The starting design was an antibody Fv modelled against a DUF3168 domain-containing protein from Sphingobium. All structures and binding effects described here were computed, and none was measured.

Target: MSISLLVQHINALVKADPALAAINPGLVNYGIPSKLPAIYIDAVTLDTNNRTNMTFNLVYATNKMAVTEFDTAQAILEALQESHAIIASRLTPRAEPEDNVSSWLIPCIFYASKLNP

Starting design: VH: DVQLQESGPSLVKPSQTLSLTCSVTGDSIASKYLSWIRKFPGNRLEYMGYVLGGVFTYYNPSLKSRISITRDTSKNQYYLDLNSVTTEDTATYYCANLPQGYWGQGTLVTVSA VL: DIVLTQSPATLSVTPGNSVSLSCRASQSVSNRLHWYQQKSHESPRLLIKYASRRLSGIPSRFSGSGSGTDFTLSINSVETEDFGMYFCQQRGQGPLTFGGGTKLEIK

This is the structural model for those sequences.
Amino acid sequence: MSISLLVQHINALVKADPALAAINPGLVNYGIPSKLPAIYIDAVTLDTNNRTNMTFNLVYATNKMAVTEFDTAQAILEALQESHAIIASRLTPRAEPEDNVSSWLIPCIFYASKLNP
Amino acid sequence: DVQLQESGPSLVKPSQTLSLTCSVTGDSIASKYLSWIRKFPGNRLEYMGYVLGGVFTYYNPSLKSRISITRDTSKNQYYLDLNSVTTEDTATYYCANLPQGYWGQGTLVTVSA
Amino acid sequence: DIVLTQSPATLSVTPGNSVSLSCRASQSVSNRLHWYQQKSHESPRLLIKYASRRLSGIPSRFSGSGSGTDFTLSINSVETEDFGMYFCQQRGQGPLTFGGGTKLEIK
Repeated sequence: MSISLLVQHINALVKADPALAAINPGLVNYGIPSKLPAIYIDAVTLDTNNRTNMTFNLVYATNKMAVTEFDTAQAILEALQESHAIIASRLTPRAEPEDNVSSWLIPCIFYASKLNP
Repeated sequence: DVQLQESGPSLVKPSQTLSLTCSVTGDSIASKYLSWIRKFPGNRLEYMGYVLGGVFTYYNPSLKSRISITRDTSKNQYYLDLNSVTTEDTATYYCANLPQGYWGQGTLVTVSA
Repeated sequence: DIVLTQSPATLSVTPGNSVSLSCRASQSVSNRLHWYQQKSHESPRLLIKYASRRLSGIPSRFSGSGSGTDFTLSINSVETEDFGMYFCQQRGQGPLTFGGGTKLEIK
């Protein structure tokens, strides 16, 4: 179990793509940041039954709903899919109109045991 | 422009360690996928593995007991060590950043007694 | 490991004609299939990502299609600089694997 390892791995994946690294010039972290657009980690859940994996959402949050925002979210999904330790295959929209926030959620599974085999 | 260039010996004896260097110019390697791929005689390509962020590694299971990929960010170089080579390891070796599509020119390494 | 079978092994074509190159995977790779070109004495060049997404700078005569197990690279109106080897590569499961290649040559 290591939320710190998850955060480190996500930052490595995002930084490997210069366009995605530019979204968050600082670290991708747990919880929605004050400035948008941004990528952040949400809803971390640890499965304690006979498995040592985590589920989480990687979220792309923005103040706009435009076609280019979908393309960015898809690029983030593709960056996650480069990892042999992450399973991600869905991109789910979420709107928070009272906050003027639109988000794209990527539900993920993280297998820490697959790092450094 | 990003450029990758392999260097190292062109001939290695069986049972020795094959050691190669990838020198990268035009971008920092610190946050990039640092991969090695090889091409056997007959044009078969094999993905060997990567290091990402200095700590996250993946090695092809067919090689995992023999392979090590490491880096030196101060020199902007990364390295392949392949232990206990046989003549079946004769191949052209490429360093690459696969997600961005950058490849070196390749270097032929022959394993022969 | 997922085996990628490319056919035909060699494809002879007169410049100006169009061709299709096939890549078949032993198991589904969804859309996680990429196409490379490798000319003699050069490094591989990434043409198409995710079955159909052409990279910037790749001529529009190149296109890709397919999903699951059956994929096609199409070259409309082949030009003389297009001759060389073409490889598919998957990242869907297990270690990354490459197809055996198709040689595109002048007829």

Numbering runs sequentially along each chain rather than by an antibody scheme. Binder residues are marked VH or VL, and all others belong to the target.

The Fv sat on a largely helical surface. In CDR-H2, VH Phe56 lay against Leu5, Gln8, His9, Ala12 and Leu115, VH Leu52 against Ala12 and Leu13, and VH Tyr50 and VH Tyr58 against His84. CDR-H1 covered Lys15 and Ala16 and shared Glu82 with CDR-H3. The light chain met Glu78 and Gln81.

## Mutant 1: VL 32 and 91

VL Arg32→Val/Arg91→Asp replaced two arginines, the first resting on Gln81 and the second grazing Glu82. The binder was now predicted to bind far less readily, and the starting design remained the current lead. No reliable pose emerged, so contacts could not explain the loss or assign it to either substitution.

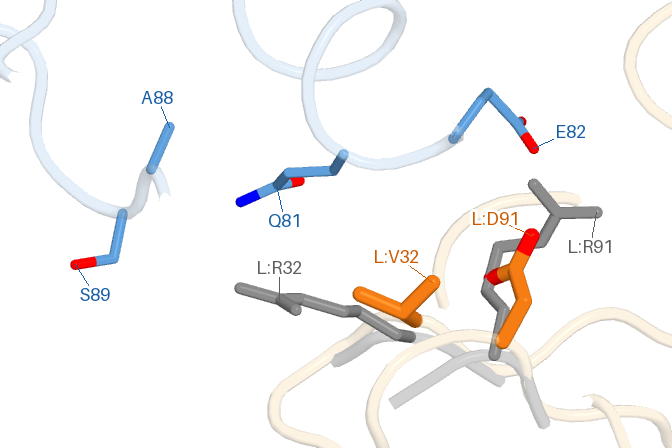
VL Arg32→Val/Arg91→Asp is laid onto the earlier pose near Gln81 and Glu82, with old side chains gray, new ones orange and target residues blue. The close-ups each come from a single predicted structure, whose polar contacts are dashed; the description keeps to bonds found in a majority of the models.

## Mutant 2: VH 33 and VL 93

VH Tyr33→Phe/VL Gln93→Tyr changed a ring touching Ala16 and Glu82, and a CDR-L3 residue with no lasting contact. Predicted binding placed this mutant above the current lead, and both substitutions were carried forward. VH Phe33 kept the old contacts and added Leu13, while VL Tyr93 stayed unengaged. Losing the hydroxyl may have suited the nonpolar Leu13 and Ala16 patch, although neither substitution was tried alone.

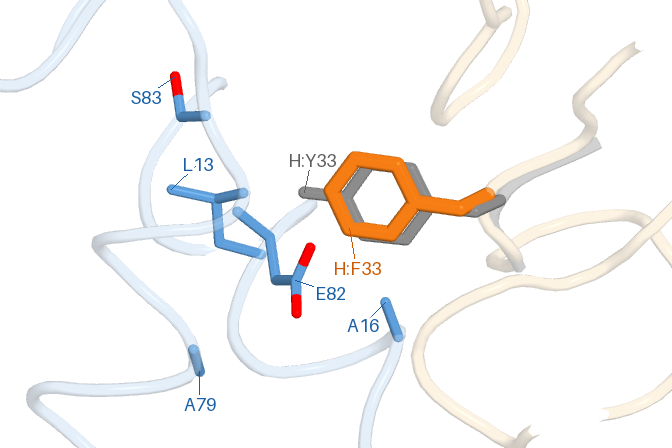
VH Tyr33→Phe is shown with Leu13, Ala16 and Glu82.

## Mutant 3: VH 58 and VL 53

VH Tyr58→Trp/VL Arg53→Ile altered a ring against His84 and the salt-bridge partner of Glu78. The prediction suggested a less potent binder, and the pair was dropped. VH Trp58 still met His84, but VL Ile53 made no stable contact, and a backbone hydrogen bond between VH Ser31 and Ala16 disappeared. The lost salt bridge was a plausible cause, though the larger ring may have contributed.

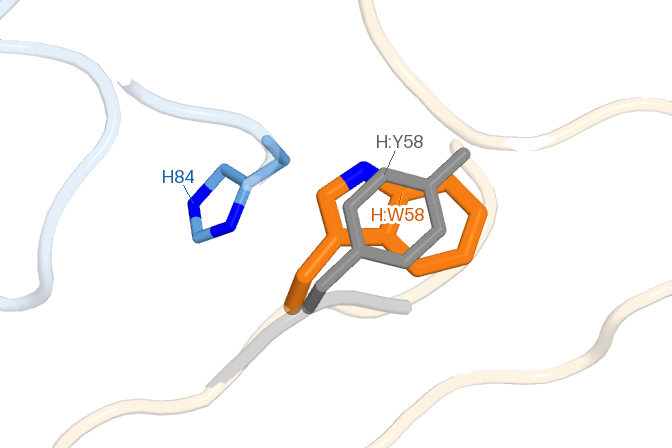
VH Tyr58→Trp is shown beside His84.

## Mutant 4: VH 33

VH Phe33→Ser exchanged the ring touching Leu13, Ala16 and Glu82 for a small polar group. Predicted affinity fell sharply, so phenylalanine stayed. Serine held no steady contact, and hydrogen bonds from VH Ser31 and VH Tyr50 were lost, although VH Tyr47 and VH Thr57 gained others. The position probably needed enough nonpolar bulk to reach the target.

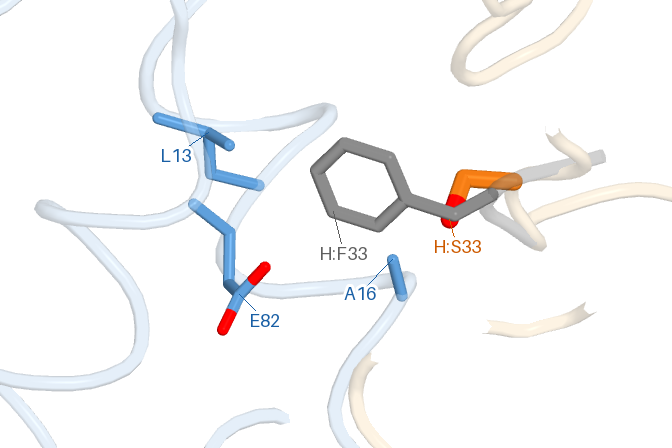
VH Phe33→Ser is shown with Leu13, Ala16 and Glu82.

## Mutant 5: VH 99 and VL 32

VH Pro99→Lys/VL Arg32→His replaced a proline against Glu82 and an arginine that, in the current lead, touched Gln81 and hydrogen-bonded to the Ala88 backbone. Computed affinity decreased, and neither was kept. VH Lys99 left Glu82 for a salt bridge with Asp17, while VL His32 hydrogen-bonded to Gln81 but lost Ala88. The new polar contacts apparently did not repay those given up.

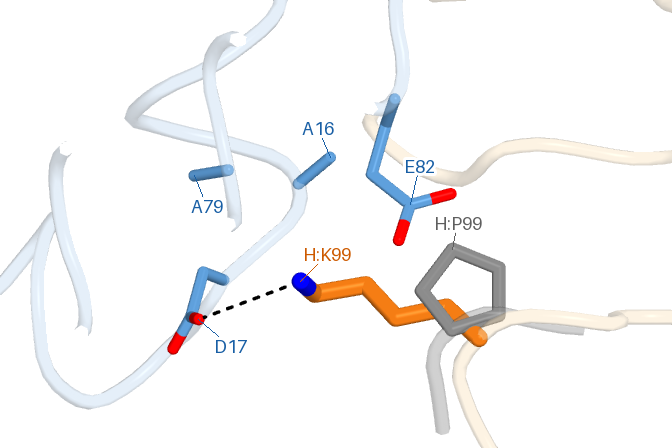
VH Pro99→Lys is shown with Asp17 and Glu82.

## Mutant 6: VL 32

VL Arg32→Gln changed only the arginine contacting Gln81 and Ala88. The binder was expected to bind less readily, and arginine was retained. Glutamine merely brushed Gln81 and lost the Ala88 bond, although VL Arg91 gained a bond to the Gln81 backbone. Arginine's reach or charge probably helped in this background.

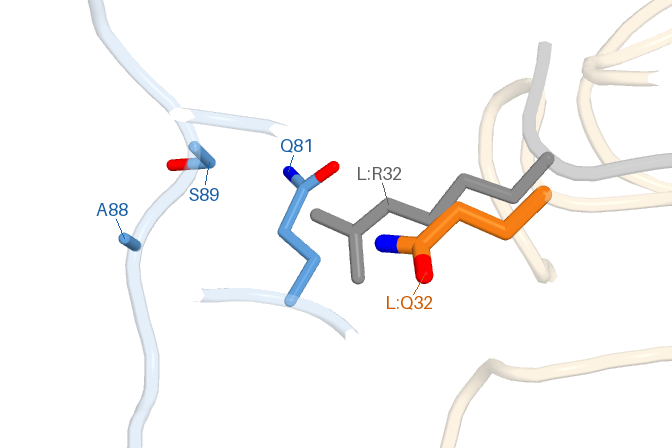
VL Arg32→Gln is shown with Gln81, Ala88 and Ser89.

## Mutant 7: VH 55

VH Val55→Ile enlarged a side chain that skimmed Asn116 and Pro117. Predicted binding was about level with the current lead, which kept valine. Isoleucine brushed the same residues plus Gln8, suggesting a peripheral position where an extra carbon buried little surface.

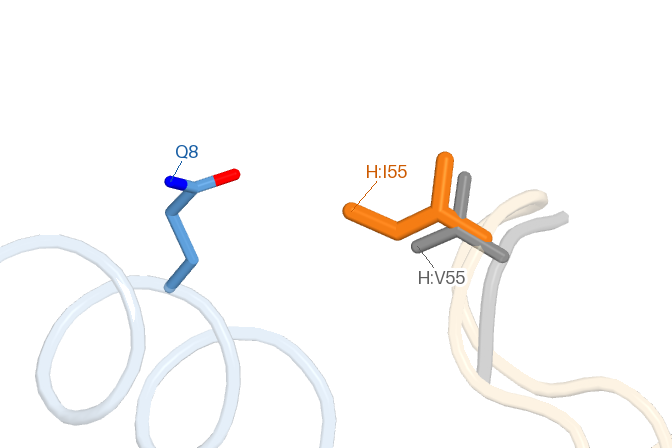
VH Val55→Ile is shown near Gln8.

## Mutant 8: VH 58

VH Tyr58→Arg put a flexible, charged side chain in place of the ring against His84. Modelling suggested a less potent binder, so tyrosine stayed. Arginine still touched His84, but VH Tyr50 lost both its packing and its hydrogen bond there. New bonds to Asn116 and Glu82 formed elsewhere, yet disturbing the aromatic pair around His84 seemed to cost more.

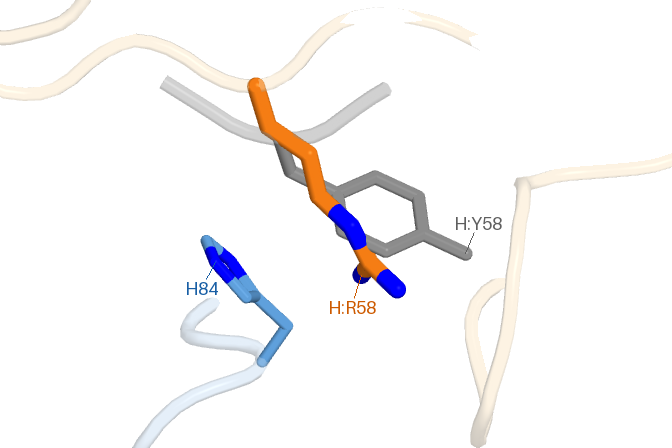
VH Tyr58→Arg is shown beside His84.

## Mutant 9: VH 56

VH Phe56→Asn replaced the ring lying across Leu5, Gln8, His9, Ala12 and Leu115. The mutant's predicted affinity decreased, and it was set aside. Asparagine contacted only His9, to which it hydrogen-bonded, and VH Thr57 gained a backbone bond with Asn116. These bonds were probably a poor trade for broad, largely hydrophobic burial.

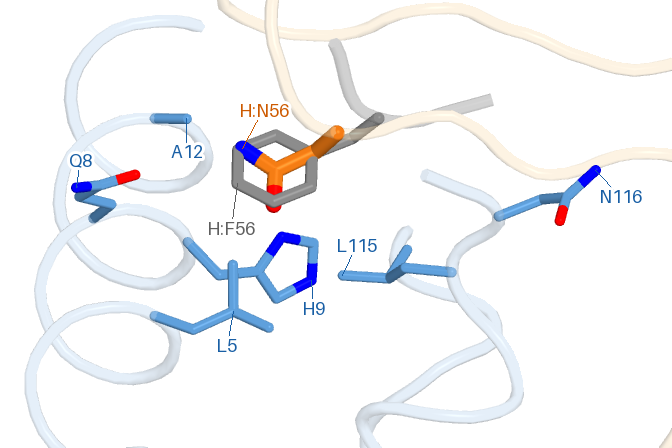
VH Phe56→Asn is shown with Leu5, Gln8, His9, Ala12 and Leu115.

## Mutant 10: VH 33 and VL 32

VH Phe33→Leu/VL Arg32→Gln changed the ring on Leu13, Ala16 and Glu82 along with the arginine on Gln81 and Ala88. Computed affinity roughly matched the current lead, which was retained. VH Leu33 touched only Glu82, and VL Gln32 rested on Gln81. VH Thr57 and VL Arg91 gained hydrogen bonds, while VH Ser31 lost one. Since the glutamine alone had been unfavorable, leucine may have compensated by letting the interface resettle. A ring at VH 33 did not appear essential.

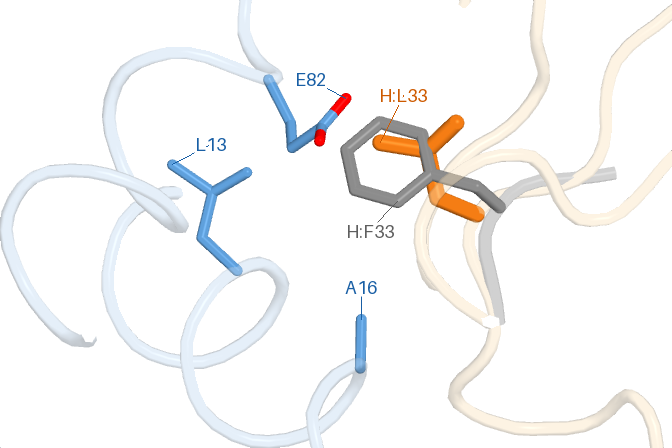
VH Phe33→Leu is shown with Leu13, Ala16 and Glu82.

## Mutant 11: VH 29

VH Ile29→Ser shortened a CDR-H1 residue that had no lasting target contact. The binder was now predicted to bind more readily, and this mutant became the current lead. Serine hydrogen-bonded to the Lys15 backbone and lay against Pro18, while VH Ser31 released Lys15 and Ala16. The small polar residue probably let the loop settle more favorably on this part of the target.

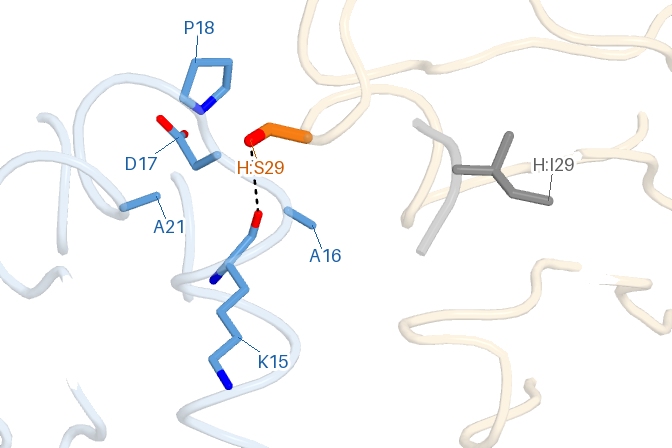
VH Ile29→Ser is shown near Lys15, Ala16 and Pro18, with the old binder laid onto the new pose.

## Mutant 12: VH 98 and 99

VH Leu98→Arg/Pro99→Arg replaced an unengaged leucine and the proline against Glu82. Predicted binding fell below the current lead, and both were dropped. VH Arg98 formed a salt bridge with Glu82 and VH Arg99 another with Asp17, while VL Gly94 lost its backbone bond to His84. Stripping water from two charges, or losing proline's rigidity, may have outweighed the new pairings.

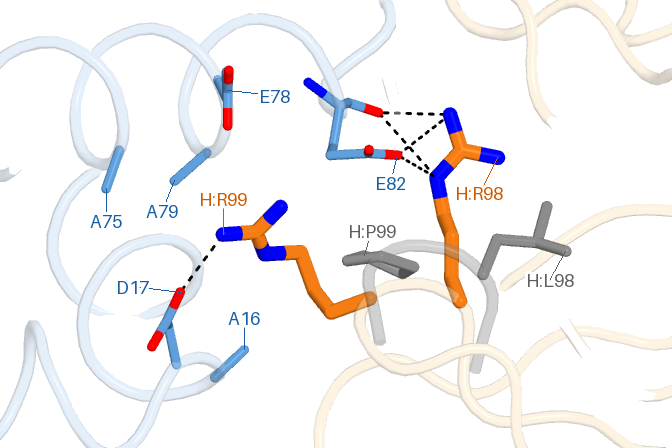
VH Leu98→Arg/Pro99→Arg is shown with Asp17, Ala79 and Glu82.

## Mutant 13: VH 52

VH Leu52→Phe enlarged the side chain seated on Ala12 and Leu13. The prediction pointed to a less potent binder, so leucine stayed. Phenylalanine kept both contacts and added His9 and Ser83, so contacts alone did not explain the decline. A flat, rigid ring may have fitted less comfortably than branched leucine.

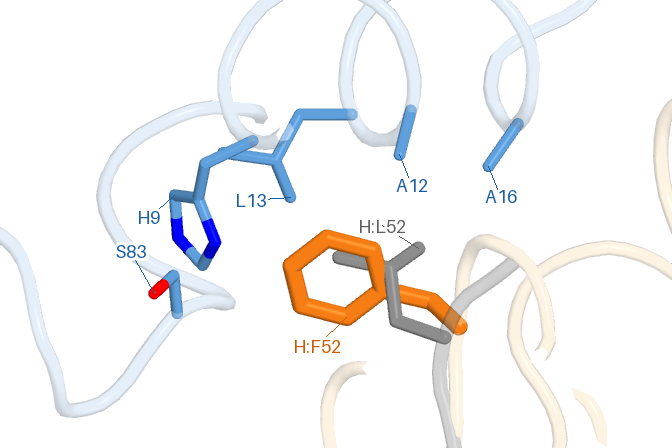
VH Leu52→Phe is shown with His9, Ala12, Leu13 and Ser83.

## Mutant 14: VH 53 and 99

VH Gly53→Asp/Pro99→Arg changed a glycine with no stable contact and the proline against Glu82. Modelled affinity decreased, and the current lead stood. VH Asp53 lay against Ala12, while VH Arg99 paired with Asp17, bonded to the Ala75 backbone and touched Glu78, Ala79 and Glu82. A charge beside nonpolar Ala12, the missing proline, or both could have been responsible.

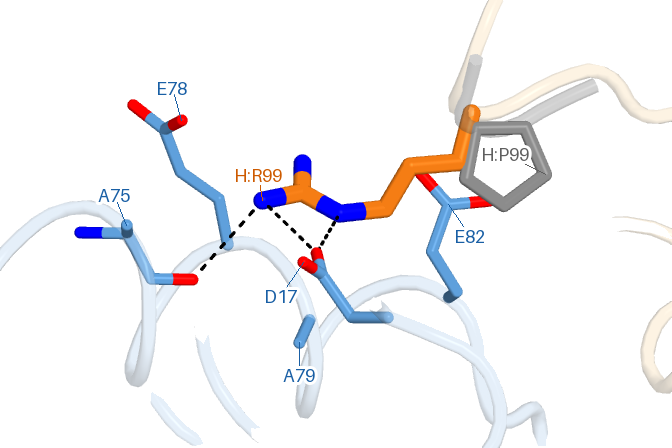
VH Pro99→Arg is shown with Asp17, Ala75, Glu78, Ala79 and Glu82.

## Mutant 15: VH 52

VH Leu52→His put a polar ring where leucine met Ala12 and Leu13. Computed affinity dropped far below the current lead, and leucine was kept. No dependable pose was available to show why. Taken with the phenylalanine result, this suggested that a ring fitted poorly here and that polarity added a further penalty.

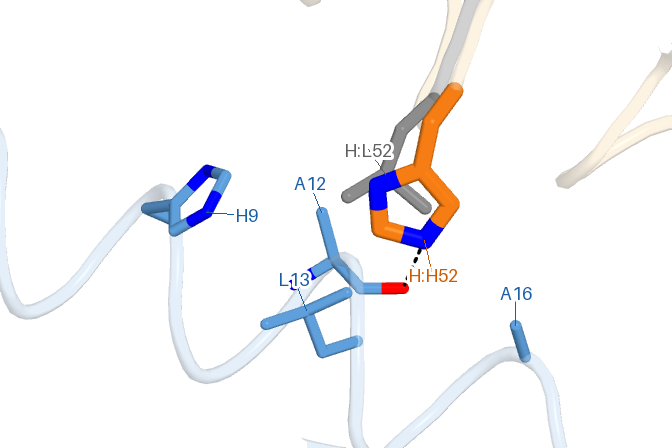
VH Leu52→His is shown with His9, Ala12, Leu13 and Ala16.

## The final design

Mutant 11 was the best overall, carrying VH Ile29→Ser/VH Tyr33→Phe/VL Gln93→Tyr. It was predicted to bind far better than the starting design, with a confidently modelled interface.

Final design: VH: DVQLQESGPSLVKPSQTLSLTCSVTGDSSASKFLSWIRKFPGNRLEYMGYVLGGVFTYYNPSLKSRISITRDTSKNQYYLDLNSVTTEDTATYYCANLPQGYWGQGTLVTVSA VL: DIVLTQSPATLSVTPGNSVSLSCRASQSVSNRLHWYQQKSHESPRLLIKYASRRLSGIPSRFSGSGSGTDFTLSINSVETEDFGMYFCQQRGYGPLTFGGGTKLEIK

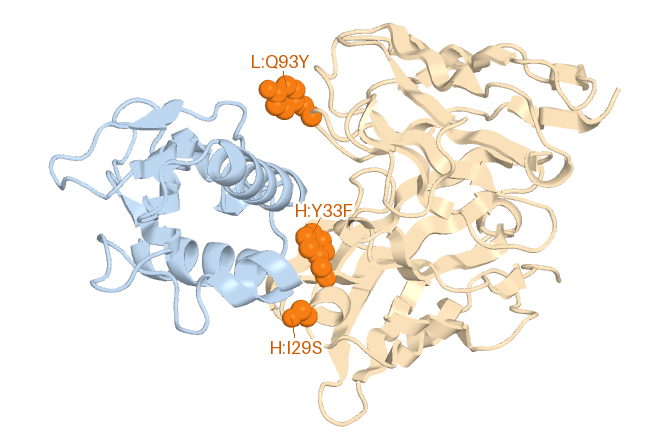
The final complex is shown with the target pale blue, the binder pale orange and the substituted side chains as orange spheres.

## What the target wanted

The predictions favored nonpolar coverage of the helical stretch from Leu5 to Ala16, with phenylalanine at VH 56, leucine at VH 52 and a sizeable hydrophobic residue at VH 33. Nearby, they preferred a small hydrogen-bonding serine at VH 29. The best design also kept VH Tyr50 and VH Tyr58 around His84, VH Pro99 against Glu82, VL Arg32 on Gln81 and VL Arg53 paired with Glu78, although VH 99 and VL 53 were never changed alone.

The predictions argued against small polar residues at VH 33 or VH 56, rings at VH 52 and arginine at VH 58. They also discouraged long basic side chains in CDR-H3: every mutant carrying one gained a salt bridge with Asp17, yet was predicted to bind more weakly.